Engineer: What is the target?

Analyst: A PqqD family protein from Clostridia, possibly just one domain of it. The binding site combines a strand, its adjoining loops and neighbouring helices.

Engineer: The target sequence is: MKIKDGFYMTEIGSDYVIIAGTPEAKKLFGGMLRLNETGAFLWKKLIDGATEEKLAAALAAEYGVSSEVSAKDTADFLGTIRSAGFVEE

The starting binder, a nanobody numbered sequentially along its chain, is: DVQLVESGGGLVQPGGSLRLSCAASGRTSSSAVMGWFRQAPGKEREFVVAIGKHFTFSDAVSLEGRFTISRDNAKNTVYLQINSLRPEDTAVYYCASAESLGLGDMRRPGYWDYWGQGTLVTVSS

Predicted complex (target, then binder):
Amino acid sequence: MKIKDGFYMTEIGSDYVIIAGTPEAKKLFGGMLRLNETGAFLWKKLIDGATEEKLAAALAAEYGVSSEVSAKDTADFLGTIRSAGFVEE
Amino acid sequence: DVQLVESGGGLVQPGGSLRLSCAASGRTSSSAVMGWFRQAPGKEREFVVAIGKHFTFSDAVSLEGRFTISRDNAKNTVYLQINSLRPEDTAVYYCASAESLGLGDMRRPGYWDYWGQGTLVTVSS
């Protein structure tokens, strides 16, 4: 799974904002998604495509959390951005 | 299972500010997605903003930067700060919570599992 084309990340202060940068993306999403540091970390891994399992492993390694916590956080994040319409596949 | 109680609504003048609160009780998770909807007289309930562990998400109505969502996990409470209030913001504001992640569109009411009773915000003209 990966992020749909046309969505770009910019940094504002300590937050990360996802912007629709093409007319097609703006039709899909006319609002704003703000990510914290960990959300931005997962988003960056999804730009080129990743499996849920690879994302959970990367989150656990980067932030030193258990595999169980990482798996749940990753699943919740993916479910949310899928429900918001950002994910292809 | 989950009860949501909104508070903080009231009468304000244009240009004023309000902070709405949504206290959650029952079986809640810190990973649950919380959100705010509003319903103006004679209109359908519309999505305003959502907050999860790693994100906040708003639709076009929040692009003006006047609505800010925040969360206090220790109190199981979500806040909606509304600044620069306009008469068009007059509505009943509903808090919602979702446990069924990854199914459906969170901008639609049917995505959300639990709802509060609402708090009225009236902006004088």

How does it sit on the target?

Analyst: Every structure and binding effect here is a computed prediction, not a measurement. The binder's CDR2 pairs backbone to backbone with the target's Met32, Arg34 and Asn36. CDR3 lies against the helix bearing target Asp76, Thr80 and Ser83, and CDR1 also reaches Asp76.

Engineer: Take Arg107Ser in CDR3. Which is predicted to bind more tightly, the variant or the starting binder?

Analyst: The starting binder, which remains the running best. Arg107 only grazes target Leu28 and Ala84. The serine variant cannot be placed reliably, so the cause is uncertain.

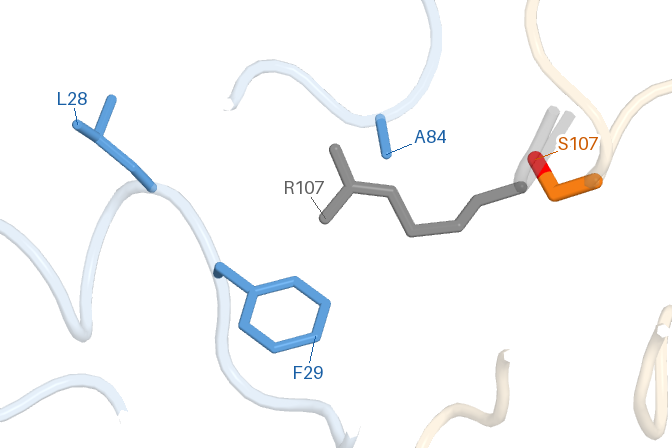
Arg107Ser near target Leu28, Phe29 and Ala84, with the old side chain gray, the new one orange and target residues blue. Dashes in these pictures mark polar contacts in a single prediction; the text follows the consensus of the predictions, so the two can differ.

Engineer: In what direction, if any, would Ser31Gly in CDR1 move binding?

Analyst: Predicted binding stays put. Serine hydrogen-bonds to target Asp76, while glycine hardly reaches it. That bond appears dispensable, perhaps because water can replace it.

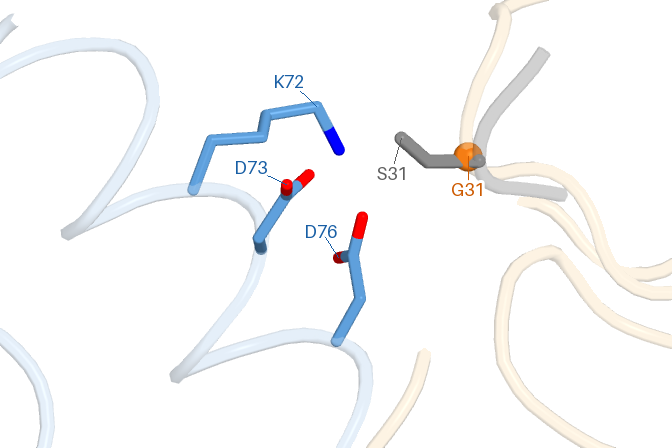
Ser31Gly beside target Lys72, Asp73 and Asp76.

Engineer: Would His54Arg in CDR2 count as affinity-maturing?

Analyst: No, predicted affinity stays flat. Histidine bonds to the target's Asn36 backbone and Thr38, and rests against Gly39 and Phe77. Arginine keeps all that, packs more widely and forms a salt bridge with target Asp73. Binder Lys53 stops packing on Asp73, however, so the gain may be offset.

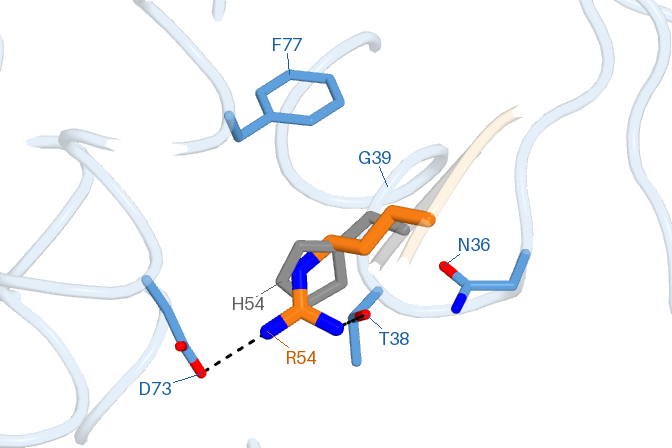
His54Arg among target Asn36, Thr38, Gly39, Asp73 and Phe77.

Engineer: Would Ser29Gln in CDR1 make the binder better?

Analyst: Probably not; the prediction looks unchanged. Neither side chain makes lasting contact with the target.

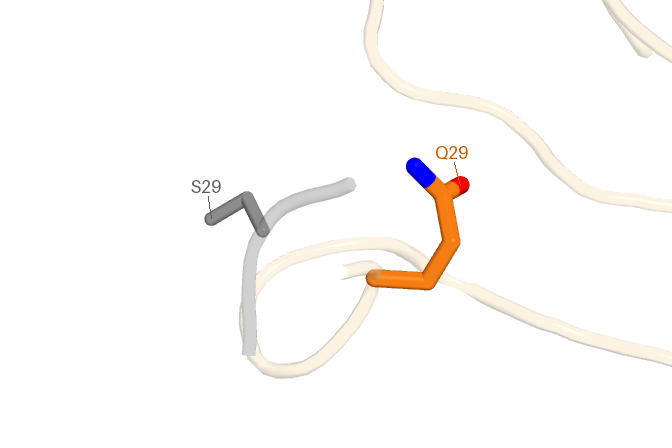
Ser29Gln, with the old binder laid onto the new pose and no target residue close enough to draw.

Engineer: Would Phe57Ile in CDR2 be worth keeping?

Analyst: Yes, predicted binding improves, making it the running best. Phenylalanine packs against target Phe29, Leu33, Ala84 and Phe86. Isoleucine gives up Ala84, which binder Met106 now packs on. Met106 also gains a backbone bond to target Ser83, and binder Arg107 bonds to Ala84's backbone. The smaller hydrophobic residue seems to make room for CDR3.

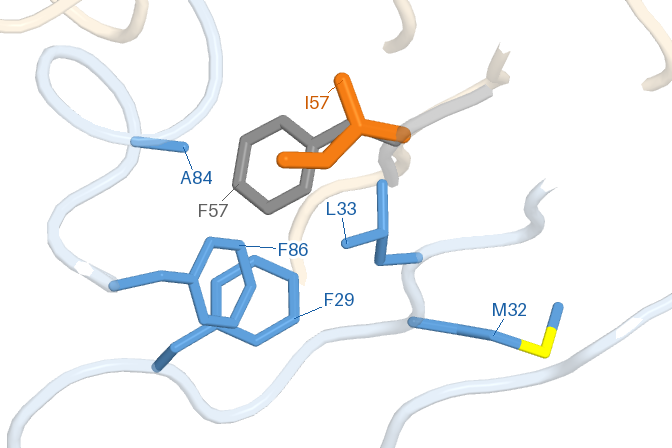
Phe57Ile amid target Phe29, Met32, Leu33, Ala84 and Phe86.

Engineer: Compare Gly104Ser in CDR3 with the running best: which should bind more tightly?

Analyst: The running best, by prediction. Glycine's backbone bonds to target Ser83; serine instead bonds to that residue's backbone. Binder Leu103 gains contacts, but Gly102 and Met106 lose their bonds to Ser83, and Leu101 leaves target Asp76. The loop may depend on a shape that glycine adopts more easily.

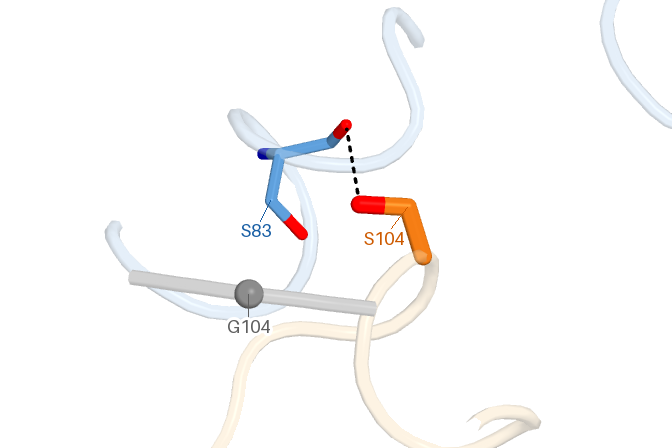
Gly104Ser beside target Ser83, with the old binder laid onto the new pose.

Engineer: Which way, if any, would Leu101Ile in CDR3 shift binding?

Analyst: Neither way, in the prediction. Leucine leans on target Asp76, and isoleucine adds Gly79 and Thr80, while binder Ile57 loses touch with target Leu33. The extra packing brings no net benefit.

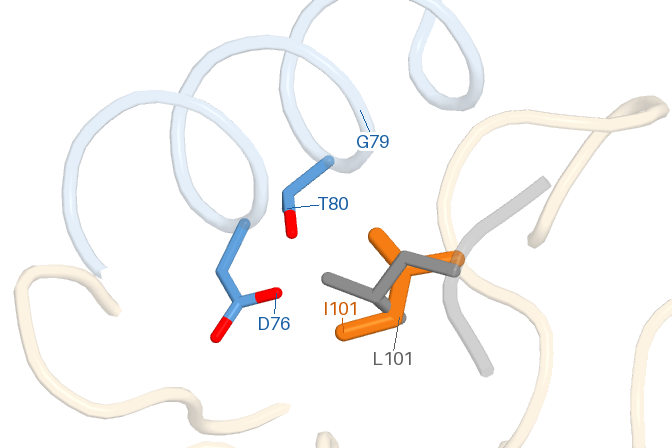
Leu101Ile against target Asp76, Gly79 and Thr80.

Engineer: Would this round's edit, His54Phe, mature affinity?

Analyst: Yes, predicted affinity rises, and it becomes the running best. Phenylalanine keeps the backbone bond to target Asn36 and extends histidine's packing from Gly39 and Phe77 to Asn36, Thr38 and Asp73. Binder Ser31 and Gly102 lose bonds to target Asp76 and Ser83, respectively. Since arginine covers the same residues without benefit, this pocket probably prefers a nonpolar occupant.

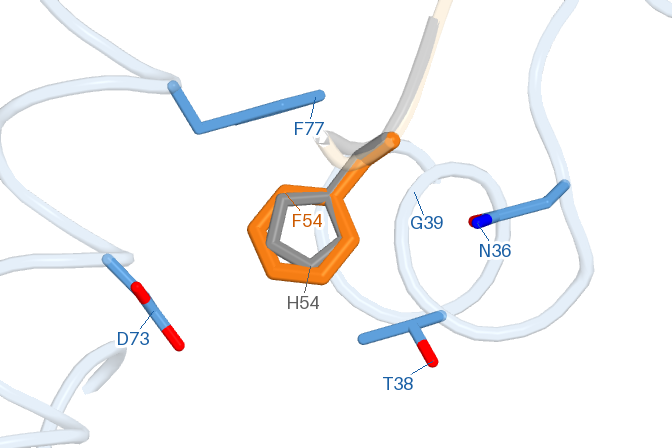
His54Phe among target Asn36, Thr38, Gly39, Asp73 and Phe77.

Engineer: Would Phe54Leu improve on that?

Analyst: Probably not; predicted binding is similar, so phenylalanine stays. Leucine loses target Asp73 but retains the other packing and the backbone bond. An aromatic ring appears optional.

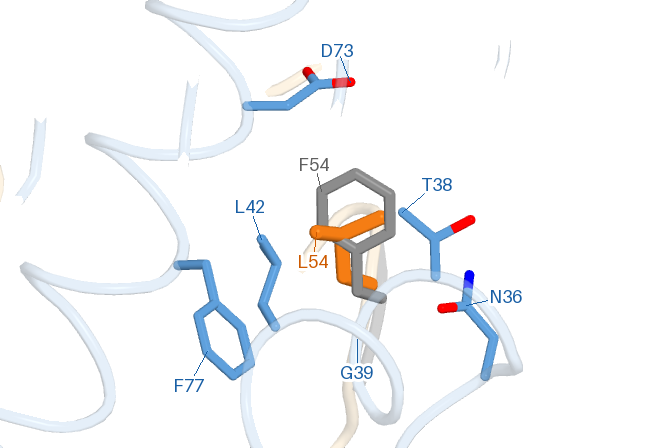
Phe54Leu with target Asn36, Thr38, Gly39, Leu42, Asp73 and Phe77.

Engineer: If Thr56Asp in CDR2 were adopted, would it be worth keeping?

Analyst: No, predicted binding declines. Both residues pair with the backbone of target Arg34, and aspartate adds packing and a salt bridge there. Binder Ser31 and Ile57 also regain contacts, so the contacts don't explain the decline. Aspartate generally suits strands poorly and is costly to strip of water, either of which could contribute.

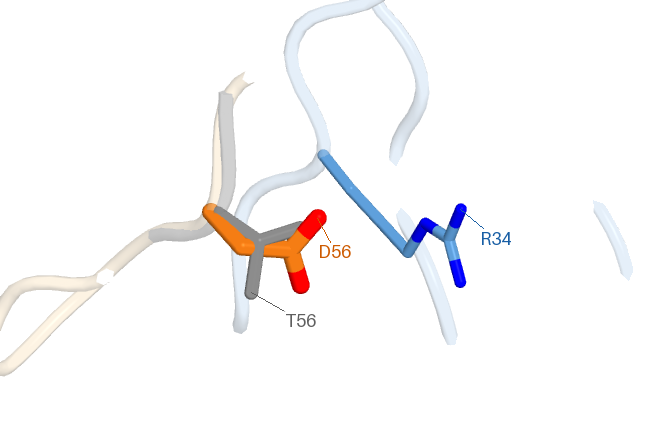
Thr56Asp beside target Arg34.

Engineer: And Thr56Val against the running best: which binds more tightly?

Analyst: Neither; the predictions look equivalent, and threonine stays. Valine preserves the backbone pairing with target Arg34. Both branch at the beta carbon, which suits strands, so shape may matter more here than the hydroxyl.

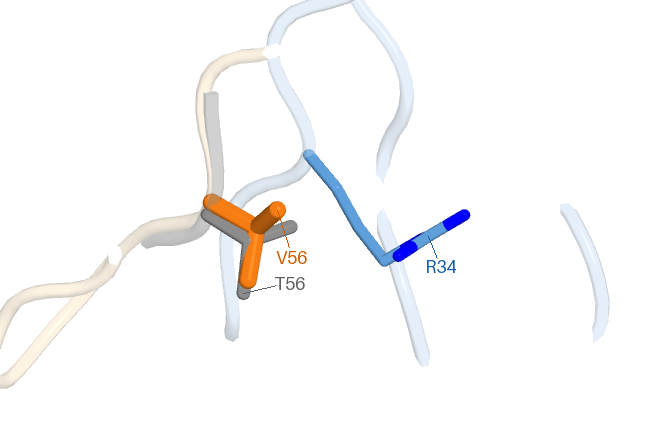
Thr56Val beside target Arg34.

Engineer: Where would Ser31Lys take binding?

Analyst: Predicted binding holds level. In the running best, serine hydrogen-bonds to target Lys72, whereas lysine merely brushes Lys72 and Asp76. As with glycine, losing serine's bond seems to cost little.

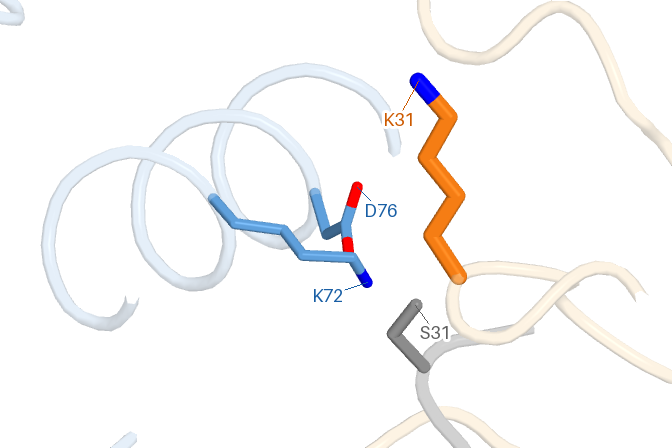
Ser31Lys near target Lys72 and Asp76.

Engineer: Is Phe55Leu in CDR2 an affinity-maturing edit?

Analyst: Yes, as predicted, and it is the new running best. Phenylalanine packs on target Leu33 and Thr80; leucine also reaches Leu35 and Phe77. Binder Ser31 regains its bond to target Asp76, while binder Met106 leaves Thr80. The smaller, more flexible side chain may fit better between the target's strand and helix.

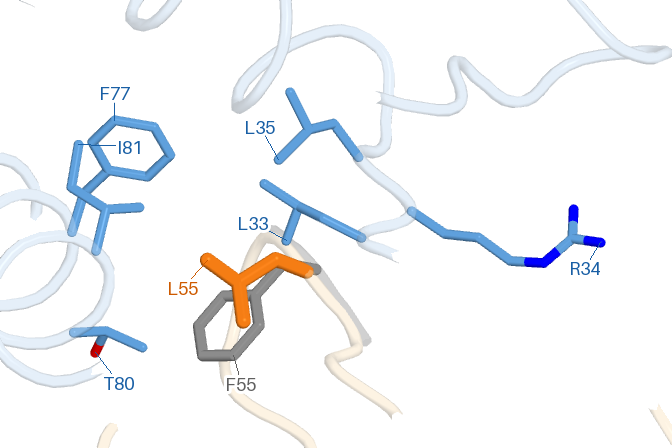
Phe55Leu amid target Leu33, Arg34, Leu35, Phe77, Thr80 and Ile81.

Engineer: Would Tyr111Asp in CDR3 make a better binder?

Analyst: Probably, yes; predicted binding improves and the edit is carried forward. Tyrosine packs on and hydrogen-bonds to target Ser83, whereas aspartate has no stable target contact. Elsewhere, binder Ala32 meets target Asp76 as binder Ser31 and Leu101 lose their contacts along that helix. Binder Asp59 and Val61 engage target Gly31. The benefit is probably indirect, perhaps a reseating that extends the backbone pairing.

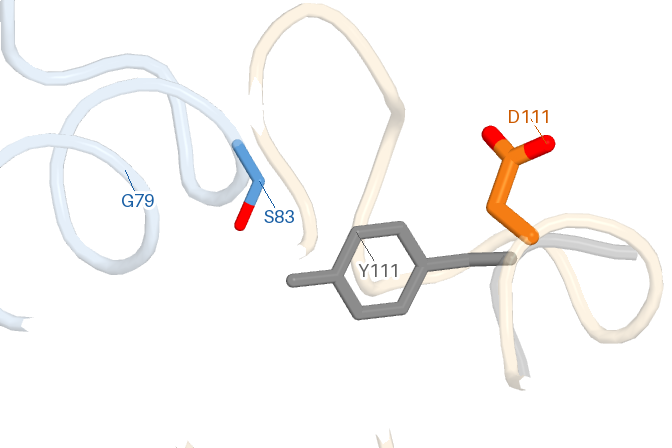
Tyr111Asp near target Gly79 and Ser83.

Engineer: Would Arg107Met be worth adopting?

Analyst: No, predicted binding falls sharply. Arginine bonds to the backbone of target Ala84, which methionine's side chain cannot do; it only skims target Gly31. Binder Leu55 and Leu103 gain packing, but Ala32, Lys53 and Phe54 lose some. With serine also faring worse, arginine's long reach and polar tip may help position CDR3.

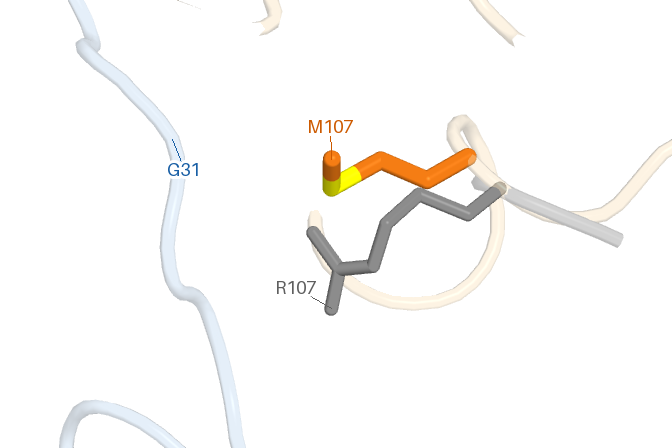
Arg107Met near target Gly31, with the old binder laid onto the new pose.

Engineer: Which is expected to bind more tightly, Phe54Ile or the running best?

Analyst: The running best has the stronger predicted binding. Phenylalanine now also reaches target Leu42, and isoleucine loses both that and Asp73. Binder Lys53 loses its backbone bond to target Asn36, and binder Asp59 and Val61 leave target Gly31, though Ala60 and Leu63 gain contacts nearby. Leucine is tolerated here earlier, so isoleucine's branching close to the backbone may be the difficulty.

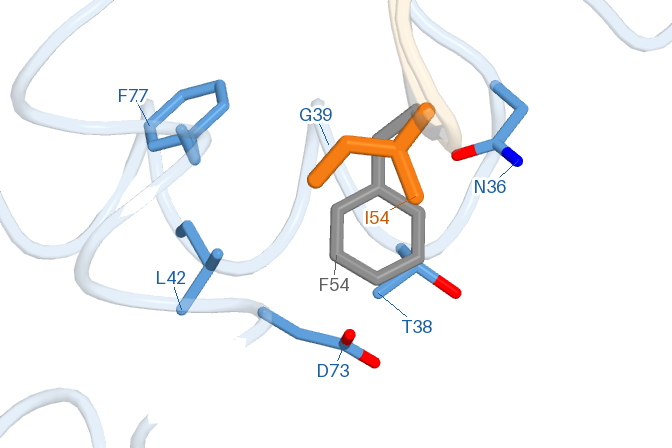
Phe54Ile among target Asn36, Thr38, Gly39, Leu42, Asp73 and Phe77.

Engineer: In what direction would Phe54Leu move binding on the present running best?

Analyst: Predicted binding stays put, and phenylalanine remains. Like isoleucine, leucine gives up target Leu42 and Asp73, and the binder's Asp59 and Val61 leave target Gly31. Those losses alone therefore don't explain isoleucine's result. With leucine, binder Lys53 keeps its bond to target Asn36, which may be the difference.

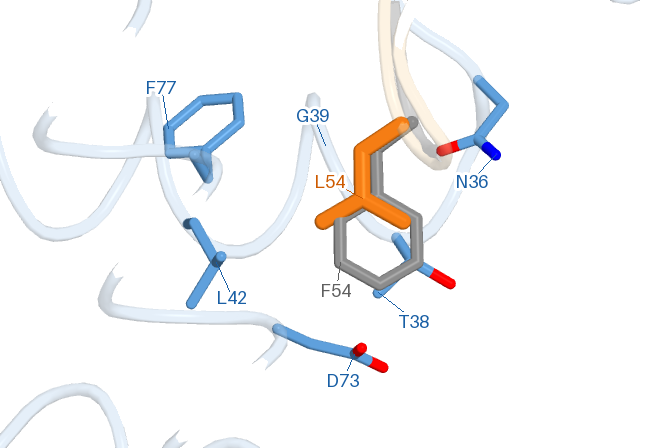
Phe54Leu among target Asn36, Thr38, Gly39, Leu42, Asp73 and Phe77.

Engineer: Would Asp59Thr in CDR2 mature affinity?

Analyst: No, it erodes predicted affinity. Aspartate pairs backbone to backbone with target Gly31, which threonine scarcely contacts. Binder Ala32 also leaves target Asp76, while binder Ser31 bonds to it again. Aspartate may favor the local backbone shape, but the Gly31 bond is not the whole explanation, since Phe54Leu loses it without penalty.

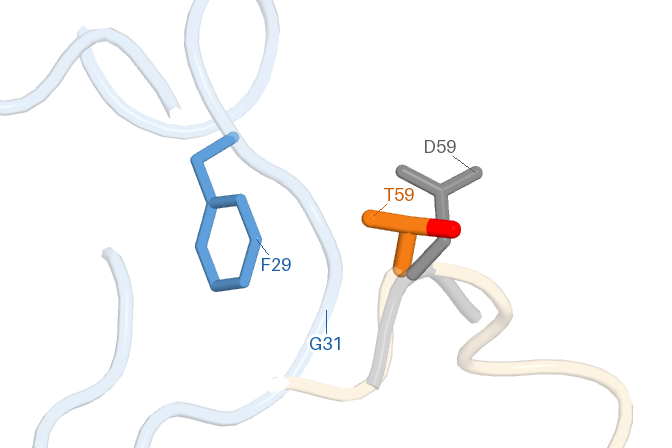
Asp59Thr near target Phe29 and Gly31.

Engineer: Which design is best overall?

Analyst: The one carrying His54Phe/Phe55Leu/Phe57Ile/Tyr111Asp. It is predicted to bind far better than the start, with a confidently modelled interface. Its sequence is: DVQLVESGGGLVQPGGSLRLSCAASGRTSSSAVMGWFRQAPGKEREFVVAIGKFLTISDAVSLEGRFTISRDNAKNTVYLQINSLRPEDTAVYYCASAESLGLGDMRRPGDWDYWGQGTLVTVSS

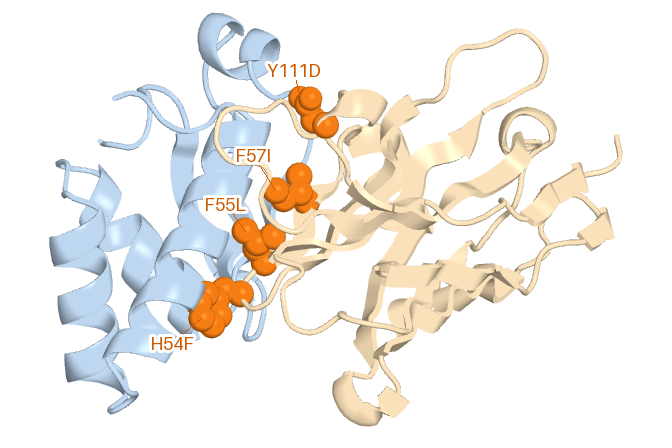
The whole final complex, with the target pale blue, the binder pale orange and side chains that differ from the start as orange spheres.

Engineer: So what does this target want from a binder?

Analyst: The predictions favor a CDR2 whose backbone pairs with target Gly31, Met32, Arg34 and Asn36, supported by well-fitted hydrophobic side chains. Binder position 54 suits phenylalanine or leucine near target Gly39 and Phe77. Leucine at 55 and isoleucine at 57 both do better than phenylalanine around target Leu33. Position 56 accepts threonine or valine, and 59 prefers aspartate to threonine. In the final model, binder Lys53 and framework Glu64 form salt bridges with target Asp73 and Arg34, respectively, though neither is tested by an edit.

In CDR3, the predictions favor Gly104 and Arg107, with Met106 and Arg107 holding the helix end at target Ser83 and Ala84. Aspartate beats tyrosine at binder position 111 without steadily touching the target, while the edits at binder positions 29, 31 and 101 make little difference.

They disfavor isoleucine at 54, aspartate at 56, serine at 104 and serine or methionine at 107. Neither added salt bridge improves predicted binding, so nonpolar fit and backbone pairing look more promising here than extra charge pairs.